The starting design was a 117-residue nanobody sitting with all three CDRs against a largely helical site on an ECF-subfamily RNA polymerase sigma-24 subunit from Bacillota. Every structure and outcome here was computed, and nothing was measured.

Target sequence: MTAVELEKVRNAIKGNKNAFAELMDERKKDIYRIAFIYVKNNLDAMDLFHDTVYNAFATIKKLKNPEFFNTWITRITINCCINFLKKKKRINKNEIQCIDSDDIYQYSDGTPDLSEVLSSNIDLIEAIEKLDIKLKTVILLKYYQDFTINQVAEIVECPIGTVKTRLNRALSLLRLELKDVKGGNFNE

Starting nanobody: QVQLVESGGGLVQAGGSLRLSCAASGISISILIMAWYRQDPGKQRALVARIAIGGRTKYDDSVKGRFTISRDNAKNTVHLQMNSLKPEDTAVYYCNAWDFLLKQDYWGQGTQVTVSS

Predicted starting complex, target first:
Amino acid sequence: MTAVELEKVRNAIKGNKNAFAELMDERKKDIYRIAFIYVKNNLDAMDLFHDTVYNAFATIKKLKNPEFFNTWITRITINCCINFLKKKKRINKNEIQCIDSDDIYQYSDGTPDLSEVLSSNIDLIEAIEKLDIKLKTVILLKYYQDFTINQVAEIVECPIGTVKTRLNRALSLLRLELKDVKGGNFNE
Amino acid sequence: QVQLVESGGGLVQAGGSLRLSCAASGISISILIMAWYRQDPGKQRALVARIAIGGRTKYDDSVKGRFTISRDNAKNTVHLQMNSLKPEDTAVYYCNAWDFLLKQDYWGQGTQVTVSS
């Protein structure tokens, strides 16, 4: 973050509404892109952008270190998206699976069902969307948004080791679903 | 076979503009992290600009505000718009694609950019 950007964040923390509005305008595309990945609906993504702006405005004076503004705003965006999805789940009472555990998948020992998911390059996006929310979140932050592992850990409020474990698990699931396109094991 | 082919390099006077293009074949860039690197003689390649799968961009500080990276997934191309060029921007520019699933880089052949004062 540049010295100019840091000063703008300090001004927004002190209550400067113009500085805050400029910060939101500069991040509008990123916030919208994150929201759209979660909800895949333009109207819902725009509503989530406005919710993000509202929550950021209400809480920016509590931001203790201006250097963390970019991870802080992304965390607010992610929380808005997750809360929106939780409301949808509660309204749709007959959800087949509940997302309540870090380890919701179980692999059989040698026969993955790859035939239904391996078709084209757009299948990666669909494969990511099938991931558990915790795994999906770390993949999106790391590879769609190009955050560092340290930044991802700050955003999701987990130890770095947990983020690395989730990334490895998510990559394993994605490689398995895309195996015939990628030619087998992803041993690096 | 995956191929990346750069174009749009050349000689330009200081203050001018160039638009580099990178055409990909054998793979869709929609699932790749794309970047432009530069190489000065005797040095390693250095990142100039990077665009994530989701479209978030990063720039080297020396080019911020002058260069813009973009991707066109429908045409399977990546561009680097280079404005307000300086003699120090003279280098060979390389297109890079990174497949995070395979942990594999793909590189183009490079295109020369020369900025005269």

Numbering runs sequentially along each chain, not by an antibody scheme, and substitutions are always in the binder. CDR1 lay against the target's Asn121, Leu124 and Tyr143. CDR2 followed the target's Tyr144 to Phe147 and reached its Arg33, while CDR3 covered the target's Tyr143, Leu171, Leu174, Arg175 and Phe186. This design was the first incumbent, the best so far, on which each candidate was built and against which it was judged.

The first candidate combined Ile53 to Val, Arg56 to Trp and Phe100 to Glu. Ile53 had rested on the target's Tyr144, Arg56 had hydrogen-bonded to its Gln145 backbone, and Phe100 had touched its Tyr143 and Leu171. Honestly, the prediction looked like a step backward. No reliable pose emerged. A carboxylate among hydrophobic side chains was a plausible culprit, though not an isolated one.

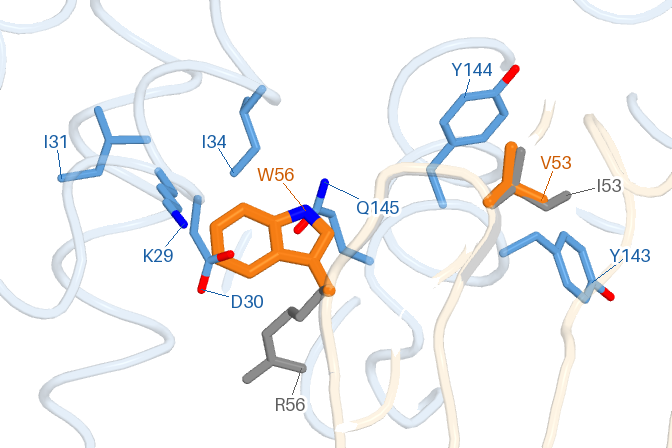
Arg56 to Trp and Ile53 to Val, overlaid on the earlier pose near the target's Asp30, Tyr144 and Gln145, with old side chains gray, new ones orange and target residues blue. In every panel, a dashed line is a polar contact in that particular model; the description keeps to bonds found in a majority of the models.

Next came Gly54 to Ser, Gly55 to Asp and Arg56 to Tyr, all in CDR2. The glycine backbones had hydrogen-bonded to the target's Tyr144 and Arg33, respectively, and Arg56 had lain along its Gln145 and Phe147. This was likely a poorer binder than the incumbent, with no convincing placement. Rewriting consecutive residues may have disturbed the loop's shape.

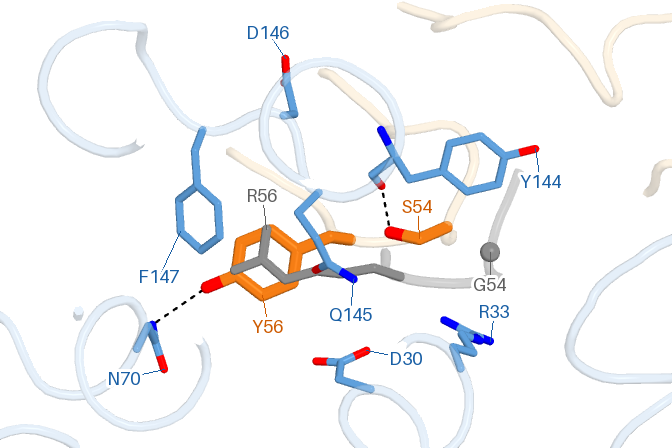
Arg56 to Tyr and Gly54 to Ser near the target's Arg33, Tyr144 and Gln145.

Gly54 to Glu was then tried alone, at the residue that paired backbone to backbone with the target's Tyr144. The expected effect on affinity was detrimental, and the pose became uncertain. Glycine takes little room and permits unusual backbone angles, and this turn probably needed one or both properties.

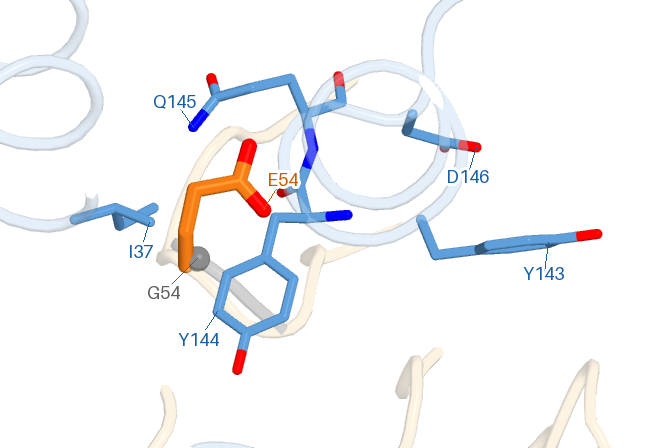
Gly54 to Glu, overlaid on the earlier pose beside the target's Tyr144 and Gln145.

Another candidate carried Ile31 to Val, Gly54 to Lys and Asp99 to Ser. Ile31 had touched the target's Asn121 and Leu124, Gly54 had bonded to its Tyr144, and Asp99 had no stable partner. Predicted affinity went down, and no trustworthy pose remained. With both charges now tried at 54, losing glycine seemed a likelier problem than charge, although the other substitutions could have contributed.

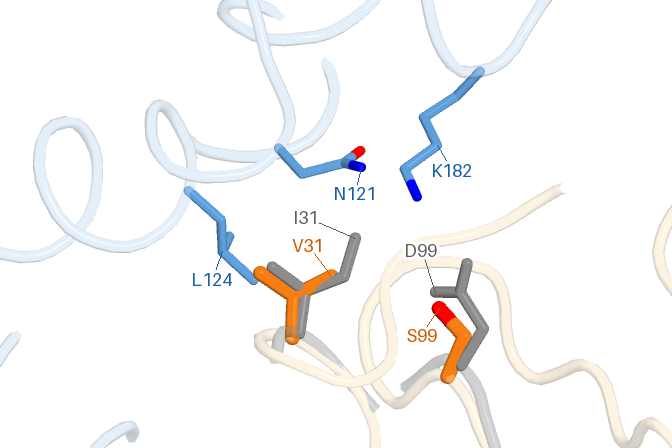
Ile31 to Val and Asp99 to Ser, overlaid on the earlier pose near the target's Asn121, Leu124 and Lys182.

Asp99 to Tyr changed only that unengaged CDR3 residue. In the model, this variant associated more readily and became the incumbent. The tyrosine merely grazed the target's Leu178 and Phe186, but binder Leu101 gained packing against Arg175 and Leu178, while binder Ala52 eased away from Tyr144. An aromatic probably suited this hydrophobic edge better than a carboxylate and helped seat the loop.

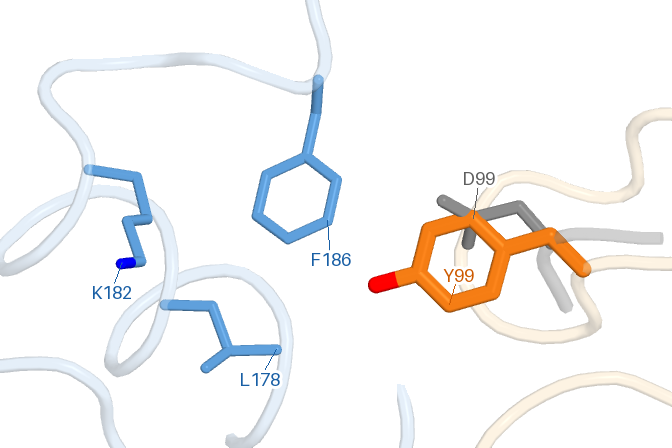
Asp99 to Tyr near the target's Leu178, Lys182 and Phe186.

Arg50 to His, Gly54 to Ile and Arg56 to Lys followed. Arg50 had formed a salt bridge with the target's Asp146, Gly54 had bonded to its Arg33 and Tyr144, and Arg56 to its Gln145. This looked like a big step backward in the prediction, with no dependable pose. Histidine is short and mostly neutral, so it would struggle to keep the bridge, and replacing Gly54 was already suspect.

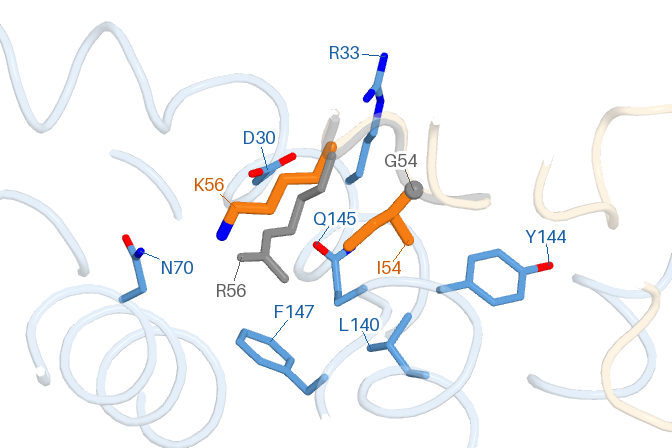
Gly54 to Ile and Arg56 to Lys, overlaid on the earlier pose near the target's Arg33, Tyr144 and Gln145.

Ile53 to Leu moved the branch point of a side chain resting on the target's Tyr144. It was likely on par with the incumbent and was not kept. Leucine touched both Tyr143 and Tyr144 of the target and made a backbone hydrogen bond with Tyr143. The extra contacts did not explain the flat result.

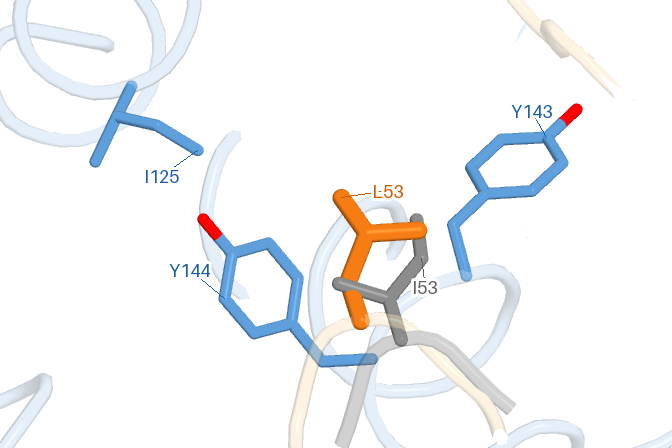
Ile53 to Leu beside the target's Tyr143 and Tyr144.

The next candidate had Arg50 to Ser, Gly55 to Asp and Leu101 to Phe. Arg50 had paired with the target's Asp146, Gly55 had brushed its Arg33 and Tyr144, and Leu101 had nestled among its Leu171, Leu174, Arg175, Leu178 and Phe186. The computed effect on affinity was strongly detrimental, and the binder could not be placed reliably. Serine could not supply the salt bridge, and a rigid ring may have fitted leucine's space badly.

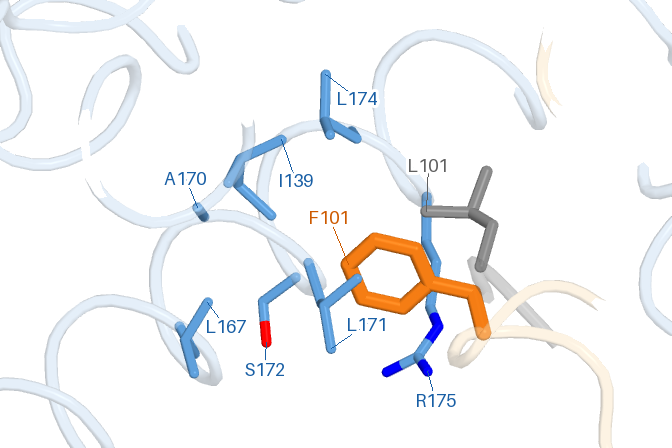
Leu101 to Phe, overlaid on the earlier pose near the target's Leu171, Leu174 and Arg175.

Ile31 to Trp, Ile53 to Tyr and Phe100 to Tyr each enlarged a side chain. Ile31 had touched the target's Leu124, Ile53 its Tyr144, and Phe100 its Leu124, Ile139, Tyr143 and Leu171. Predicted affinity fell sharply, leaving no credible pose. Crowding or a buried hydroxyl could have been responsible.

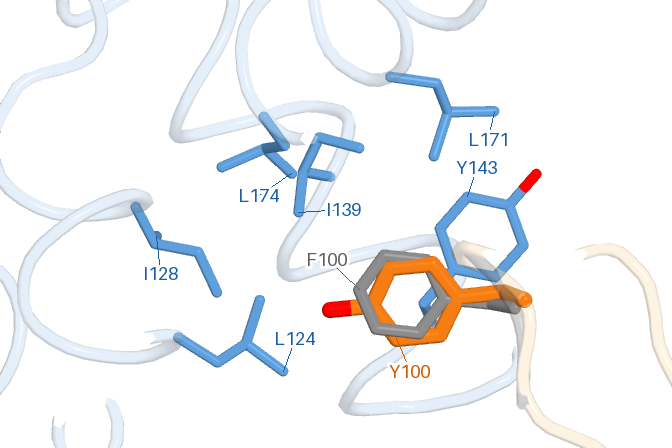
Phe100 to Tyr among the target's Leu124, Ile139, Tyr143 and Leu171.

Ile53 to Leu returned alongside Gly55 to Trp and Phe100 to Arg. Ile53 had leaned on the target's Tyr144, Gly55 had skimmed its Arg33, and Phe100 had occupied the hydrophobic patch around its Leu171. The modelled variant associated far less readily and had no settled pose. Since Leu53 alone was tolerated, suspicion fell on the bulk at 55 or the charge at 100.

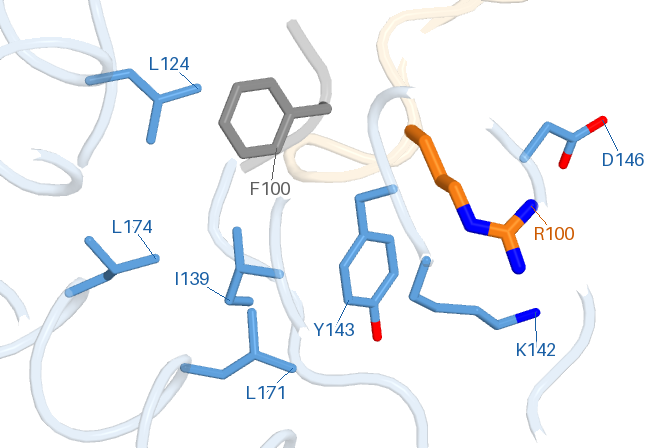
Phe100 to Arg near the target's Leu124, Ile139, Tyr143 and Leu171.

Gly55 to Asp was then tested by itself, where glycine had only light contact with the target's Arg33 and Tyr144. Honestly, the prediction looked like a wash, so the incumbent stayed. Aspartate formed a salt bridge with Arg33, perhaps offset by the cost of shedding water. This suggested that the earlier combinations containing Asp55 had suffered mainly from their other substitutions.

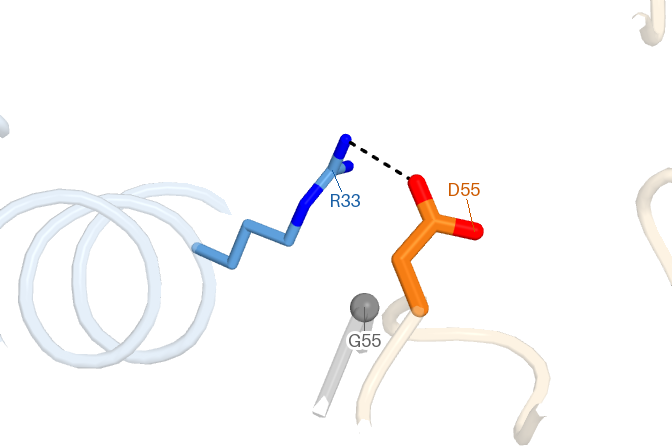
Gly55 to Asp beside the target's Arg33.

Arg50 to Leu, Phe100 to Ile and Leu102 to Ile came together. The original residues had contacted the target's Asp146, its Tyr143 and Leu171 patch, and its Phe186, respectively. This was likely a much poorer binder, without a well-defined pose. Hydrophobic character alone apparently fell short, as leucine could not form a salt bridge and isoleucine lacked phenylalanine's broad face.

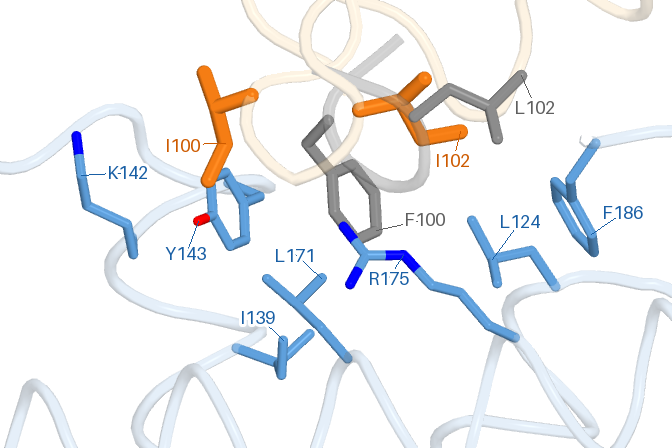
Phe100 to Ile and Leu102 to Ile, overlaid on the earlier pose near the target's Tyr143, Leu171 and Phe186.

Another set was Ala52 to Leu, Gly54 to Arg and Phe100 to Ile. Ala52 had sat lightly against the target's Tyr144 to Asp146, Gly54 had bonded to its Arg33 and Tyr144, and Phe100 had packed by its Tyr143. The expected effect on affinity was severely detrimental, and no pose was convincing. Losing Gly54 might have been enough, so little could be learned about the other two.

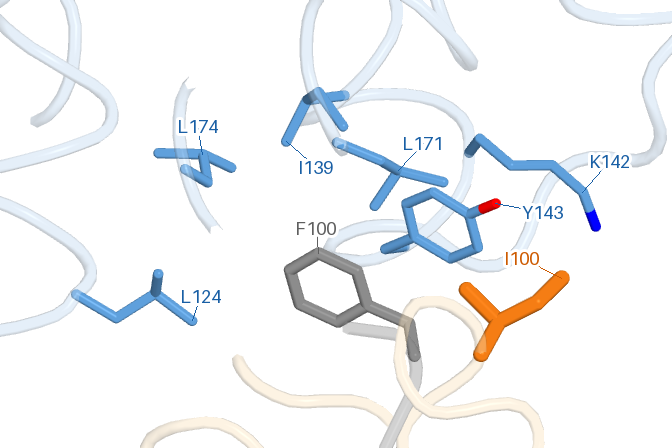
Phe100 to Ile, overlaid on the earlier pose among the target's Leu124, Ile139, Tyr143 and Leu171.

Ser30 to Thr and Ile31 to Leu, both in CDR1, were combined with Ile53 to Leu. Ser30 had no lasting contact, Ile31 had touched the target's Leu124, and Ile53 its Tyr144. Predicted affinity went up, and this became the incumbent. Thr30 hydrogen-bonded to the target's Asn121, Leu31 touched Asn121 and Leu124, and Leu53 again engaged both tyrosines.

The pose also shifted. Binder Lys103 bonded to the target's Asn168, Lys64 reached its Thr2, and Ala52 regained its Tyr144, while Gly54 lost the backbone bond to Tyr144 and Leu101 left Leu178. Because Leu53 alone had been neutral, the gain probably involved CDR1, possibly in concert with Leu53.

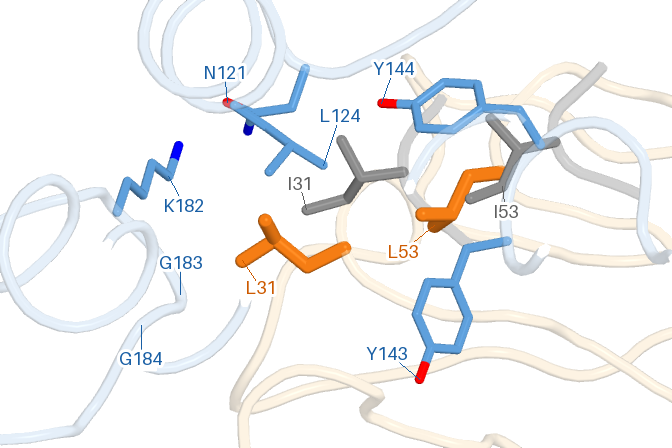
Ile53 to Leu and Ile31 to Leu near the target's Asn121, Leu124, Tyr143 and Tyr144.

Gly26 to Arg, Leu53 to Phe and Tyr99 to Trp came next. Gly26 had grazed the target's Asn185, Leu53 had lain against its Tyr143 and Tyr144, and Tyr99 against its Phe186. The modelled variant associated much less readily and lacked a reliable pose. Each side chain grew, so crowding was plausible, though its location was unclear.

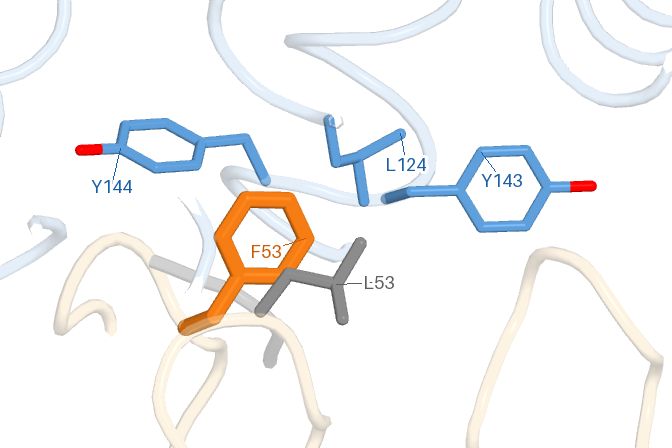
Leu53 to Phe near the target's Leu124, Tyr143 and Tyr144.

Gly55 to Asp was then joined by Trp98 to Phe and Leu102 to Glu. Gly55 had brushed the target's Arg33 and Leu118, Trp98 had skimmed its Tyr143, and Leu102 had rested on its Phe186. The prediction looked like an improvement, and the candidate took over as incumbent. Asp55 now hydrogen-bonded to the target's Ser119, Phe98 still only skimmed Tyr143, and Glu102 formed a salt bridge with Arg175. That bridge was an appealing explanation, since binder Lys103 had started out with its like charge near Arg175, but no candidate isolated it.

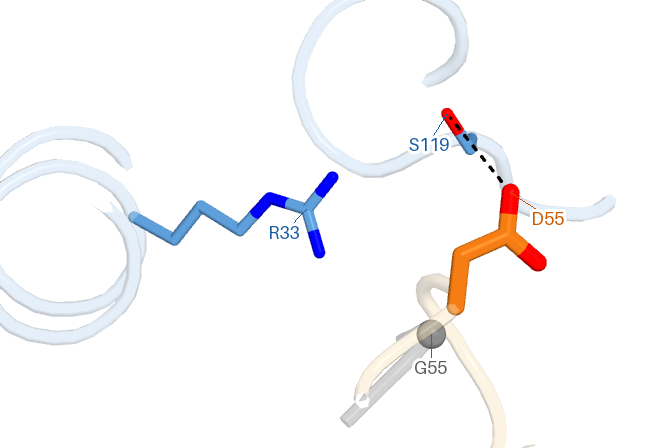
Gly55 to Asp with the target's Arg33 and Ser119.

Leu31 to Phe, Tyr99 to Leu and Leu101 to Arg were tried on that background. Leu31 had touched the target's Asn121 and Leu124, Tyr99 its Phe186, and Leu101 its Leu174, with a backbone bond to Arg175. This was likely a far poorer binder, and its pose was unresolved. Arginine beside the target's Arg175 may have been repelled, though the changes in shape at 31 and 99 could also have mattered.

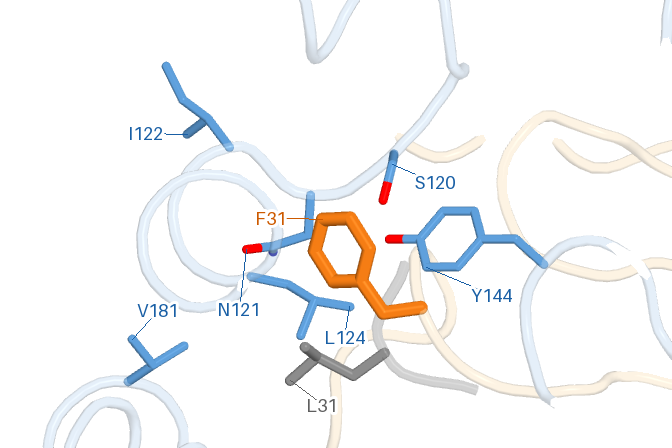
Leu31 to Phe, overlaid on the earlier pose near the target's Asn121 and Leu124.

The best design overall therefore carried Ser30 to Thr, Ile31 to Leu, Ile53 to Leu, Gly55 to Asp, Trp98 to Phe, Asp99 to Tyr and Leu102 to Glu. It was predicted to bind far better than the start, although its modelled interface was only moderately confident.

Final nanobody: QVQLVESGGGLVQAGGSLRLSCAASGISITLLIMAWYRQDPGKQRALVARIALGDRTKYDDSVKGRFTISRDNAKNTVHLQMNSLKPEDTAVYYCNAFYFLEKQDYWGQGTQVTVSS

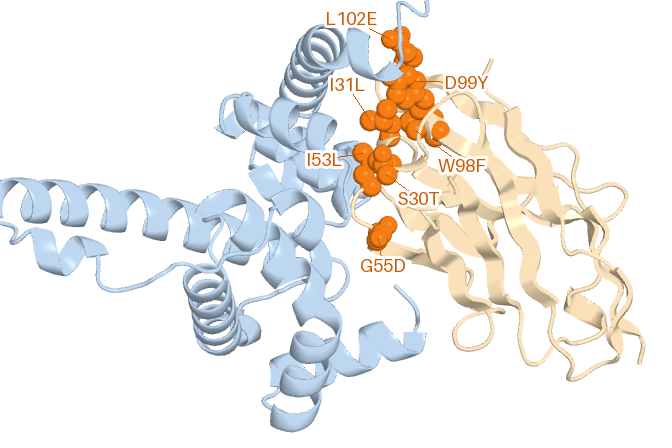
The whole final complex, with the target pale blue, the binder pale orange and side chains that differ from the start as orange spheres.

The predictions favored a hydrophobic center, with binder Phe100 against the target's Leu124, Tyr143, Leu171 and Leu174. Around it sat leucines at binder positions 31, 53 and 101, Ile33 on the target's Tyr143, and Tyr99 on its Phe186. At the rim, they favored matched polar partners: binder Arg50 and Lys58 with the target's Asp146, Arg56 with its Asp30 and Gln145, Glu102 with its Arg175, Thr30 with its Asn121, Asp55 with its Ser119, and Lys103 with its Asn168.

The best-supported lessons were to keep glycine at 54 and to prefer tyrosine over aspartate at 99, since single substitutions tested both. The predictions also argued against replacing Arg50, Arg56 or Phe100, putting aromatics at 31 or 53, and putting a ring or positive charge at 101, but those warnings all came from combined substitutions and remain provisional.